# Mutating a minibinder against an acyl carrier protein

The target is the acyl carrier protein of Burkholderia ubonensis.

Target sequence: MNPEMKFDHAATEAAVIAMLSELLGIPAAQINGEHRLLEDLALDSLEIIELAMELEDRWNVVIGRPQLEAIVTVRDVAMLLERPDK

Starting minibinder: PSMAERILERILSLLRTLGPYDAFFIIVRILYALSIEEIEALIDVTKRRLARVRRELAEAPEDADLQREVSSLEKLIRVARRFKERKEAAQ

Predicted structure:
Amino acid sequence: MNPEMKFDHAATEAAVIAMLSELLGIPAAQINGEHRLLEDLALDSLEIIELAMELEDRWNVVIGRPQLEAIVTVRDVAMLLERPDK
Amino acid sequence: PSMAERILERILSLLRTLGPYDAFFIIVRILYALSIEEIEALIDVTKRRLARVRRELAEAPEDADLQREVSSLEKLIRVARRFKERKEAAQ
């Protein structure tokens, strides 16, 4: 069985969208999985720090440079949370 | 300037001059190295600067540089508070 198929990707993505909505102060309905963090949502360094801290606190993951550089879209964040570091 | 004021100016300079990921890692290292008391001092000086910049913005509400500075100072306060909370929890 593929471990990726065991996770509820939609639920994880919805949780990430809700978190980003709170962080950025924009309605969750205006955020989707295809949005790019830098180009579409325009996160700056402090918002990326807040995002990383929130992910670490809520999902107990470690966010270093390889993880941040692999994350381009909102969906990539959800995928990271389902497979945090291996 | 106080130690906290120098730290604030360094963080603001990094935000202006580096890409988001490079500034991220340097700022995180700075905040991680600070004691709880030093983070409290950073928050205090950041709040005082925020109050000054907000007054300047009220007189020039369409000034993009002032808008960005207010936004950065507000975010830095939130981030610094979370680092303080993490350090308190680790005691």

All structures and binding outcomes here are computer predictions, with none measured in the laboratory.

## 1. L15I

L15I is predicted to be neutral for binding, compared with the parent sequence (the best design so far, here the starting one). Binder L15, in helix 1, rests against target L46, and the equally hydrophobic isoleucine does the same. Nearby, binder P20 gains contact with target I48 but loses its backbone hydrogen bond to target S45. The parent keeps L15.

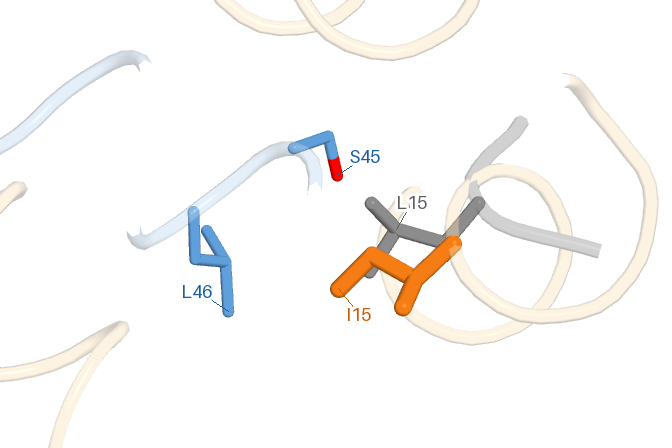
L15I beside target S45 and L46, with the old side chain in gray, the new one in orange and target residues in blue. Throughout, dashed lines are the polar contacts of just the one model drawn; the text goes by what most predictions agree on, which may be fewer bonds.

## 2. F25H

The modelled grip of the F25H variant on the target neither tightens nor loosens. Binder F25, in helix 2, lies against target R65 and L68, while the smaller, more polar histidine touches only R65. This suggests that the contact with L68 contributes little from this position. F25 stays.

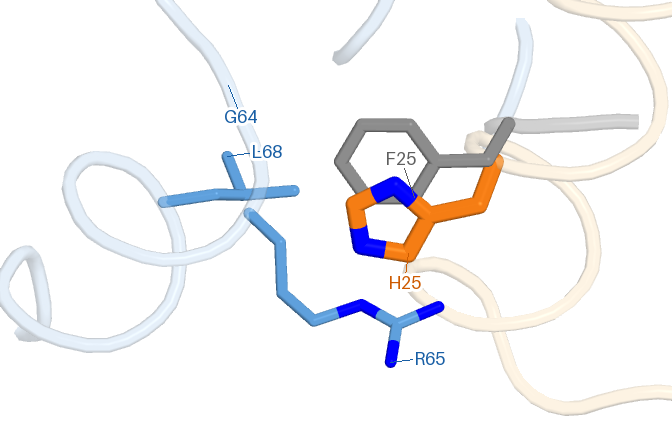
F25H with target G64, R65 and L68.

## 3. V79W

The interface after V79W is predicted to be far less stable, and the mutation is dropped. Binder V79, in helix 4, nestles against target I49 and E50. The tryptophan variant yields no reliable bound structure, so its contacts cannot be read. A likely explanation is that a space suited to valine cannot hold a large double ring.

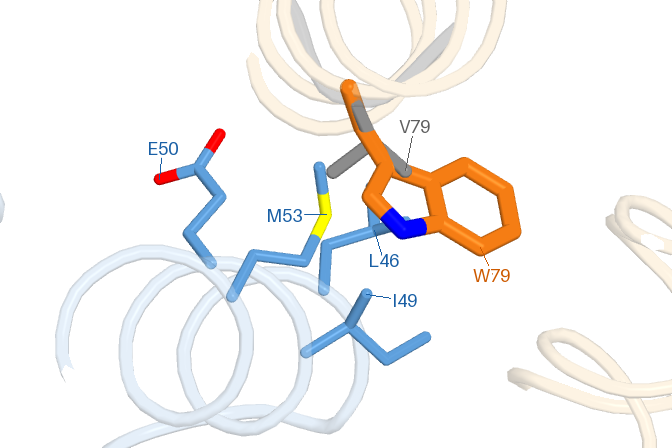
V79W with target L46, I49, E50 and M53.

## 4. F25Y

F25Y is expected to be neutral for binding. Tyrosine adds a hydroxyl to the ring at binder position 25 and, like histidine, keeps the contact with target R65 while losing target L68. The position appears to tolerate added polarity, and the parent is unchanged.

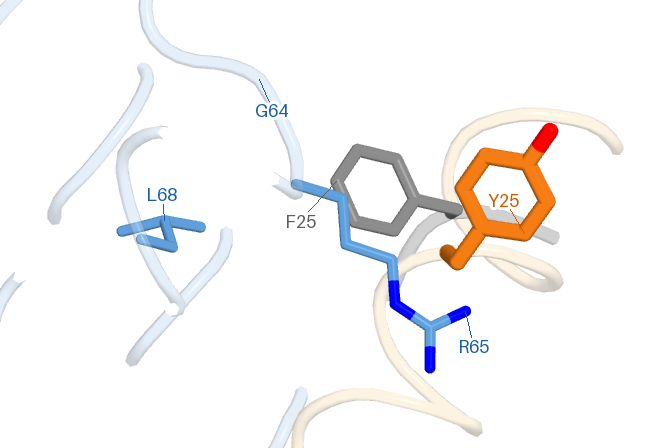
F25Y near target G64, R65 and L68.

## 5. F83V

The predicted grip of the F83V variant is about the same as the parent's. Binder F83, in helix 4, sits against target M53, which the shorter valine only grazes. A large ring therefore seems dispensable here, at least when its replacement is hydrophobic. The parent retains F83.

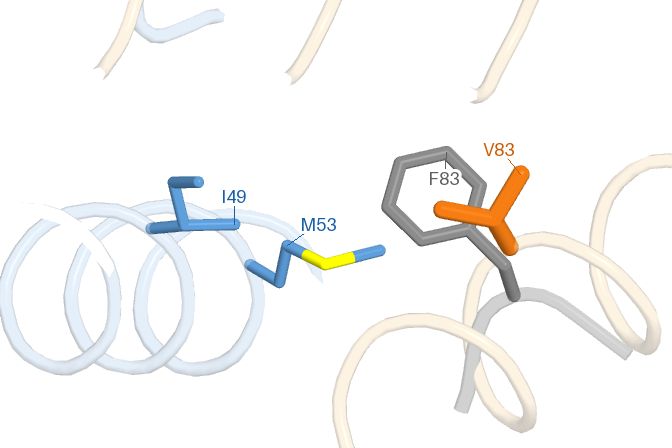
F83V with target I49 and M53.

## 6. F25Q

In the model, the interface after F25Q is about as stable as before. Glutamine gives up the contact that binder F25 makes with target L68, but lies along target R65 and hydrogen bonds to it. Position 25 apparently does not need to be aromatic, though this hydrogen bond brings no net gain. F25Q is not adopted.

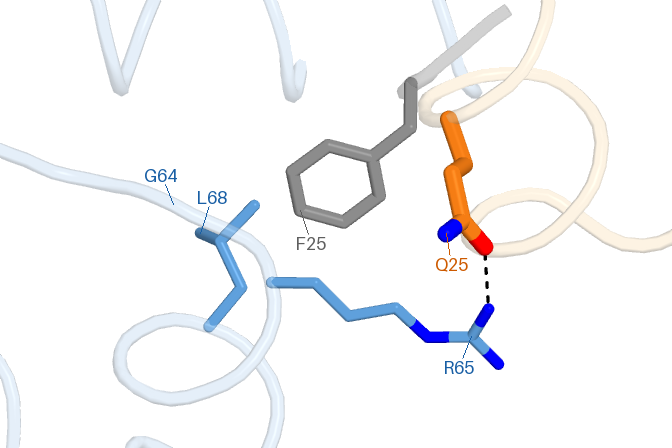
F25Q alongside target G64, R65 and L68.

## 7. K75N

K75N is computed to be neutral for binding. Binder K75, in helix 4, forms salt bridges with target D44 and E47 and leans against L46 and E47. Asparagine loses E47, but hydrogen bonds to D44 and still touches L46. An uncharged polar group seems able to stand in for the lysine. The parent keeps K75.

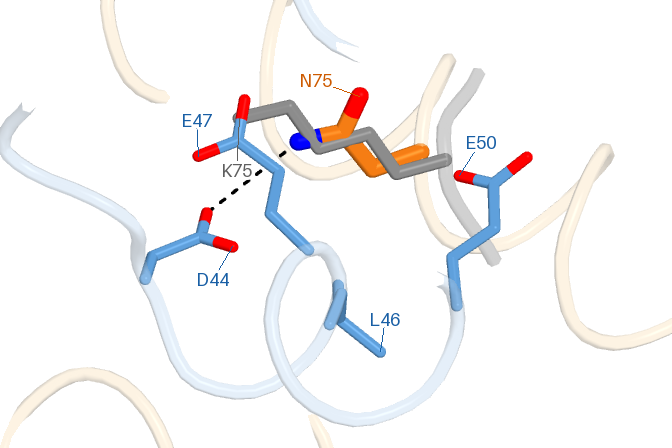
K75N with target D44, L46, E47 and E50.

## 8. R78M

The grip of the R78M variant is predicted to loosen. Binder R78, in helix 4, forms a salt bridge with target E50, whereas methionine only brushes that glutamate. Methionine is long and flexible like arginine, so the missing charge is the likely cause. The mutation is rejected.

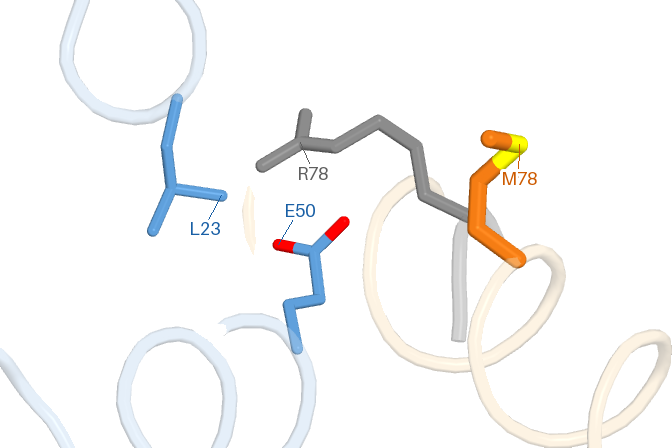
R78M with target L23 and E50.

## 9. K75L

The modelled interface after K75L is far less stable, and the variant is discarded. No dependable bound arrangement emerges once leucine replaces binder K75, the partner of target D44 and E47. Because asparagine is tolerated, loss of charge alone cannot explain this. Leucine offers no hydrogen bond either, so the acidic patch probably needs a polar neighbor.

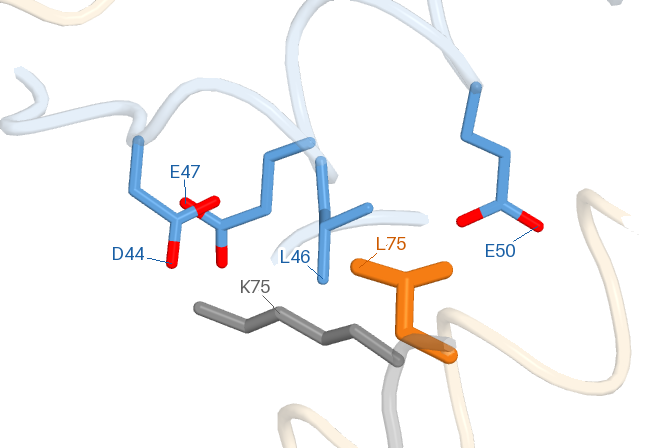
K75L near target D44, L46, E47 and E50.

## 10. F83H

F83H is predicted to be unfavorable for binding. Histidine lies against target M53 just as binder F83 does, so the contacts alone do not explain the decline. Since the small, nonpolar valine is tolerated, hydrophobic character may matter more than size beside this methionine. F83 stays.

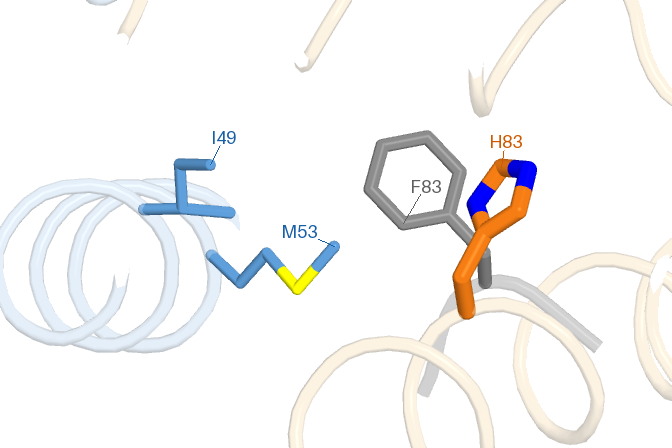
F83H beside target I49 and M53.

## 11. F24W

The computed grip of the F24W variant neither tightens nor loosens. Binder F24, in helix 2, covers the target's hydrophobic I48, I49 and L68. Tryptophan keeps these contacts and extends to target G64 and R65, while binder Y21 loses its hydrogen bond to the backbone of target L68. There is room for a bigger ring, but the gains and losses may cancel. The parent keeps F24.

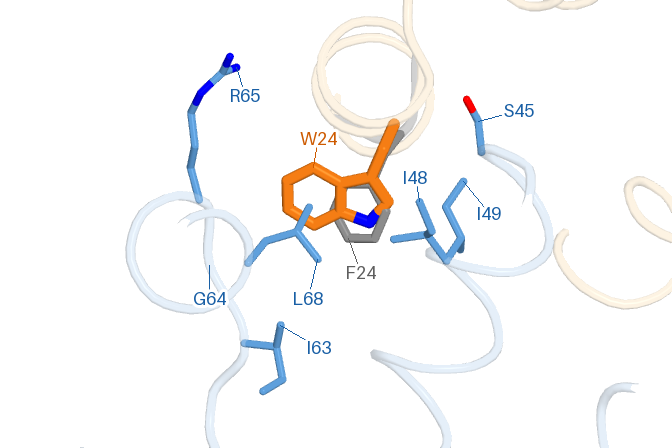
F24W with target residues including I48, I49, G64, R65 and L68.

## 12. P20Q

The interface after P20Q is expected to be about as stable as before. Binder P20, in helix 2, touches target L38, and its backbone hydrogen bonds to target S45. Glutamine preserves that bond and trades L38 for contacts with target D44 and I48, plus a hydrogen bond to the backbone of target L43. The exchange appears to be an even one, and P20 remains.

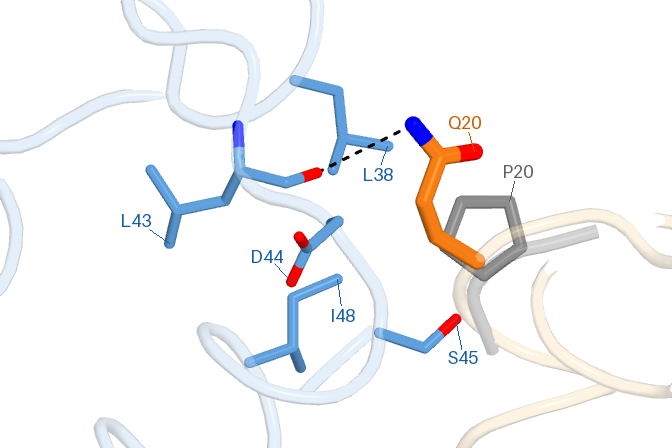
P20Q with target L38, L43, D44, S45 and I48.

## 13. Y21I

Y21I is predicted to be favorable for binding. Binder Y21, in helix 2, presses against target L38, I48 and L68 and hydrogen bonds to the L68 backbone. Isoleucine makes only light contact with target I48, R65 and L68, so the contacts do not account for the improvement. Perhaps the smaller side chain lets the helix settle more comfortably. Y21I is carried forward as the new parent sequence.

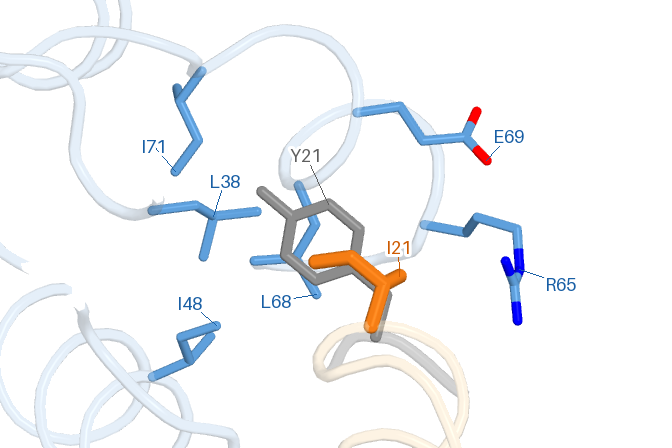
Y21I with target residues including L38, I48, R65 and L68.

## 14. R78H

The modelled grip of the R78H variant loosens relative to the new parent. Histidine touches target E50 and hydrogen bonds to it, replacing the salt bridge from binder R78. Histidine is mostly uncharged at neutral pH, so, as with methionine, the lost charge pairing is the probable cost. R78 is retained.

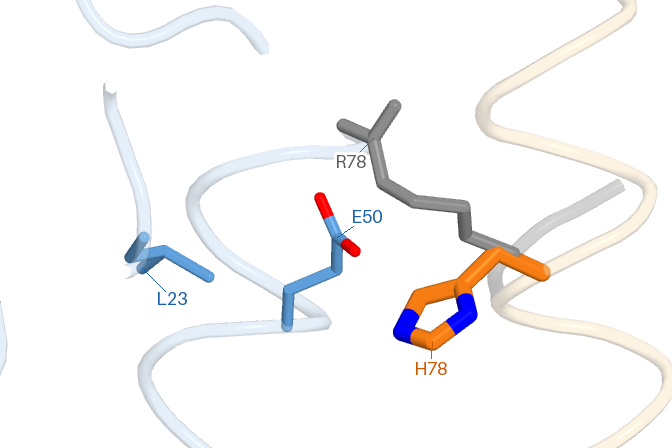
R78H beside target L23 and E50.

## 15. R86W

The interface after R86W is predicted to be less stable. Binder R86, in helix 4, lies against target M53, hydrogen bonds to its backbone and forms salt bridges with target E56 and D57. Tryptophan makes no lasting contact with the target. Binder I21 gains contact with target E69, which apparently cannot make up for the lost polar network. The mutation is dropped.

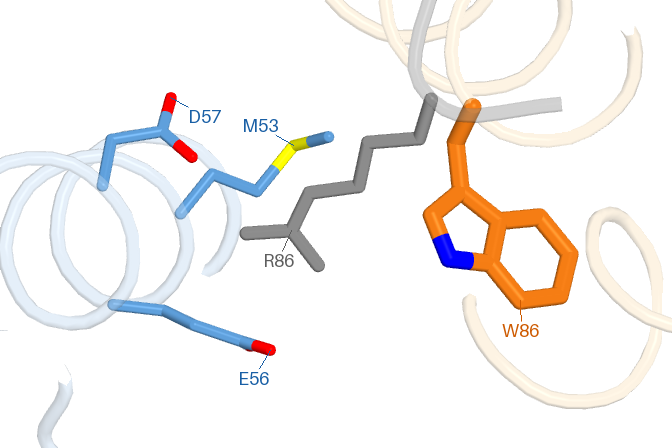
R86W with target M53, E56 and D57.

## 16. R78F

R78F is computed to be strongly unfavorable for binding. Phenylalanine rests against target E50 but cannot reproduce the salt bridge of binder R78. It fares worse than methionine or histidine, perhaps because a rigid, wholly nonpolar ring shields the glutamate from water without offering it a partner. The parent keeps R78.

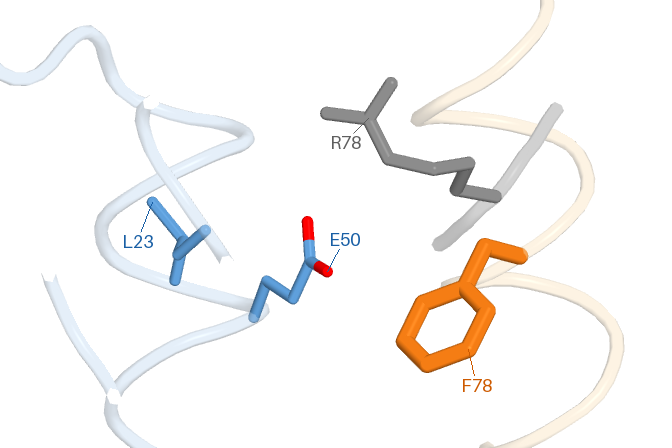
R78F near target L23 and E50.

## 17. A23R

The predicted grip of the A23R variant loosens sharply. Binder A23, in helix 2, only skims target S45. Arginine leans on that serine and hydrogen bonds to it, and binder I21 picks up target E69. These added contacts do not explain the loss, although a long, charged side chain may crowd a spot that suits alanine. A23 stays.

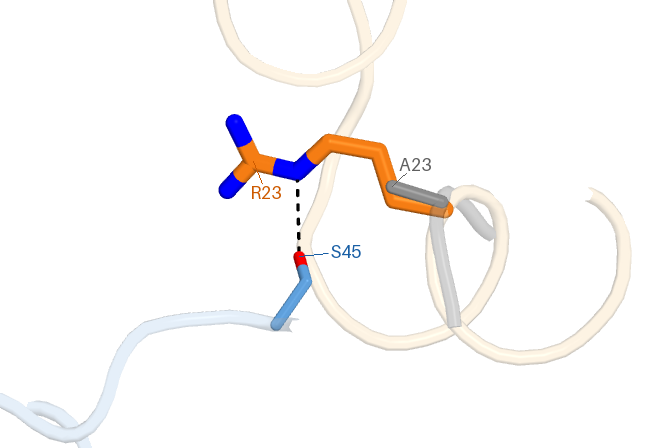
A23R with target S45.

## 18. V45A

In the model, the interface after V45A is about as stable as before. Binder V45 sits in helix 3, and neither valine nor alanine makes a persistent contact with the target. Trimming a side chain away from the interface would be expected to matter little, provided the fold holds. The parent is unchanged.

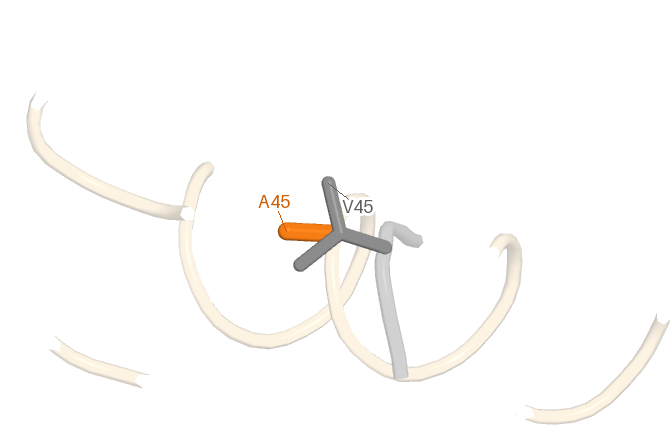
V45A in the binder, with no target residue close enough to be drawn.

## 19. F25D

F25D is predicted to be favorable for binding. In the current parent, binder F25 contacts target G64, R65 and L68. Aspartate keeps only R65, but forms a salt bridge with it, while binder I21 settles against R65 and binder F24 reaches G64. Histidine, tyrosine and glutamine bring no gain here, which points to the negative charge as the useful feature. Those variants lack Y21I, however, so the comparison is imperfect. F25D is carried forward.

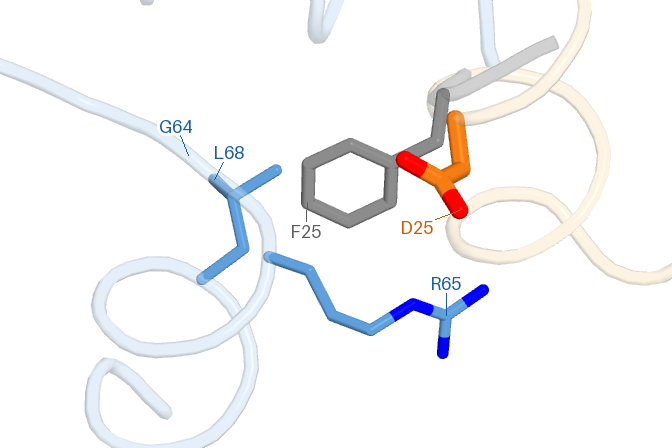
F25D with target G64, R65 and L68.

## The resulting design

The best design overall combines Y21I and F25D. It is predicted to bind better than the starting minibinder, with a confidently modelled interface in which binder D22 also forms a salt bridge with target R65.

Final sequence: PSMAERILERILSLLRTLGPIDAFDIIVRILYALSIEEIEALIDVTKRRLARVRRELAEAPEDADLQREVSSLEKLIRVARRFKERKEAAQ

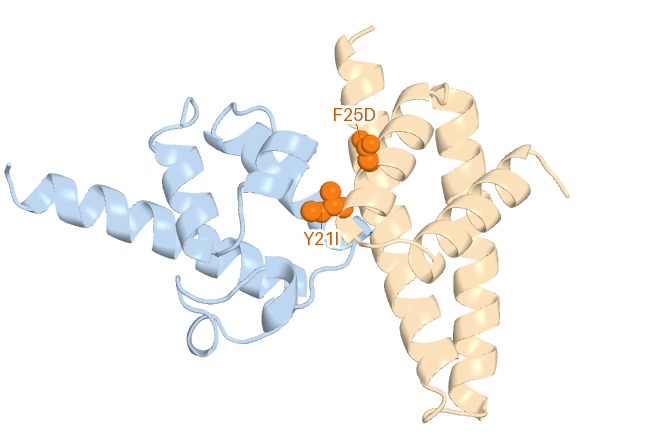
The whole final complex, with the target in pale blue, the binder in pale orange and the side chains that differ from the start as orange spheres.

## What this target wants from a binder

The predictions favor a hydrophobic center bordered by matched charges. Binder F24, I27, V28 and V79 gather around target I49, binder L15 and L76 meet target L46, and binder F83 meets target M53. Position 24 accepts either phenylalanine or tryptophan, while position 83 does better with phenylalanine or valine than with histidine.

Along helix 4, the predictions favor basic side chains facing the target's acids: binder K75 at D44 and E47, R78 at E50, R82 at E54 and D57, and R86 at E56 and D57. Arginine outperforms every replacement tried at 78 and 86, position 75 also accepts the polar asparagine, and R82 is untested. On helix 2 the charges are reversed, with aspartate favored at binder position 25 opposite target R65, and isoleucine preferred over tyrosine at nearby position 21.

The predictions argue against hydrophobic replacements at binder positions 75, 78 and 86, and against bulky ones for A23 and V79. They also caution against judging a mutation by added contacts alone: A23R gains a hydrogen bond and is predicted to bind far worse, while Y21I gives one up and is predicted to bind better.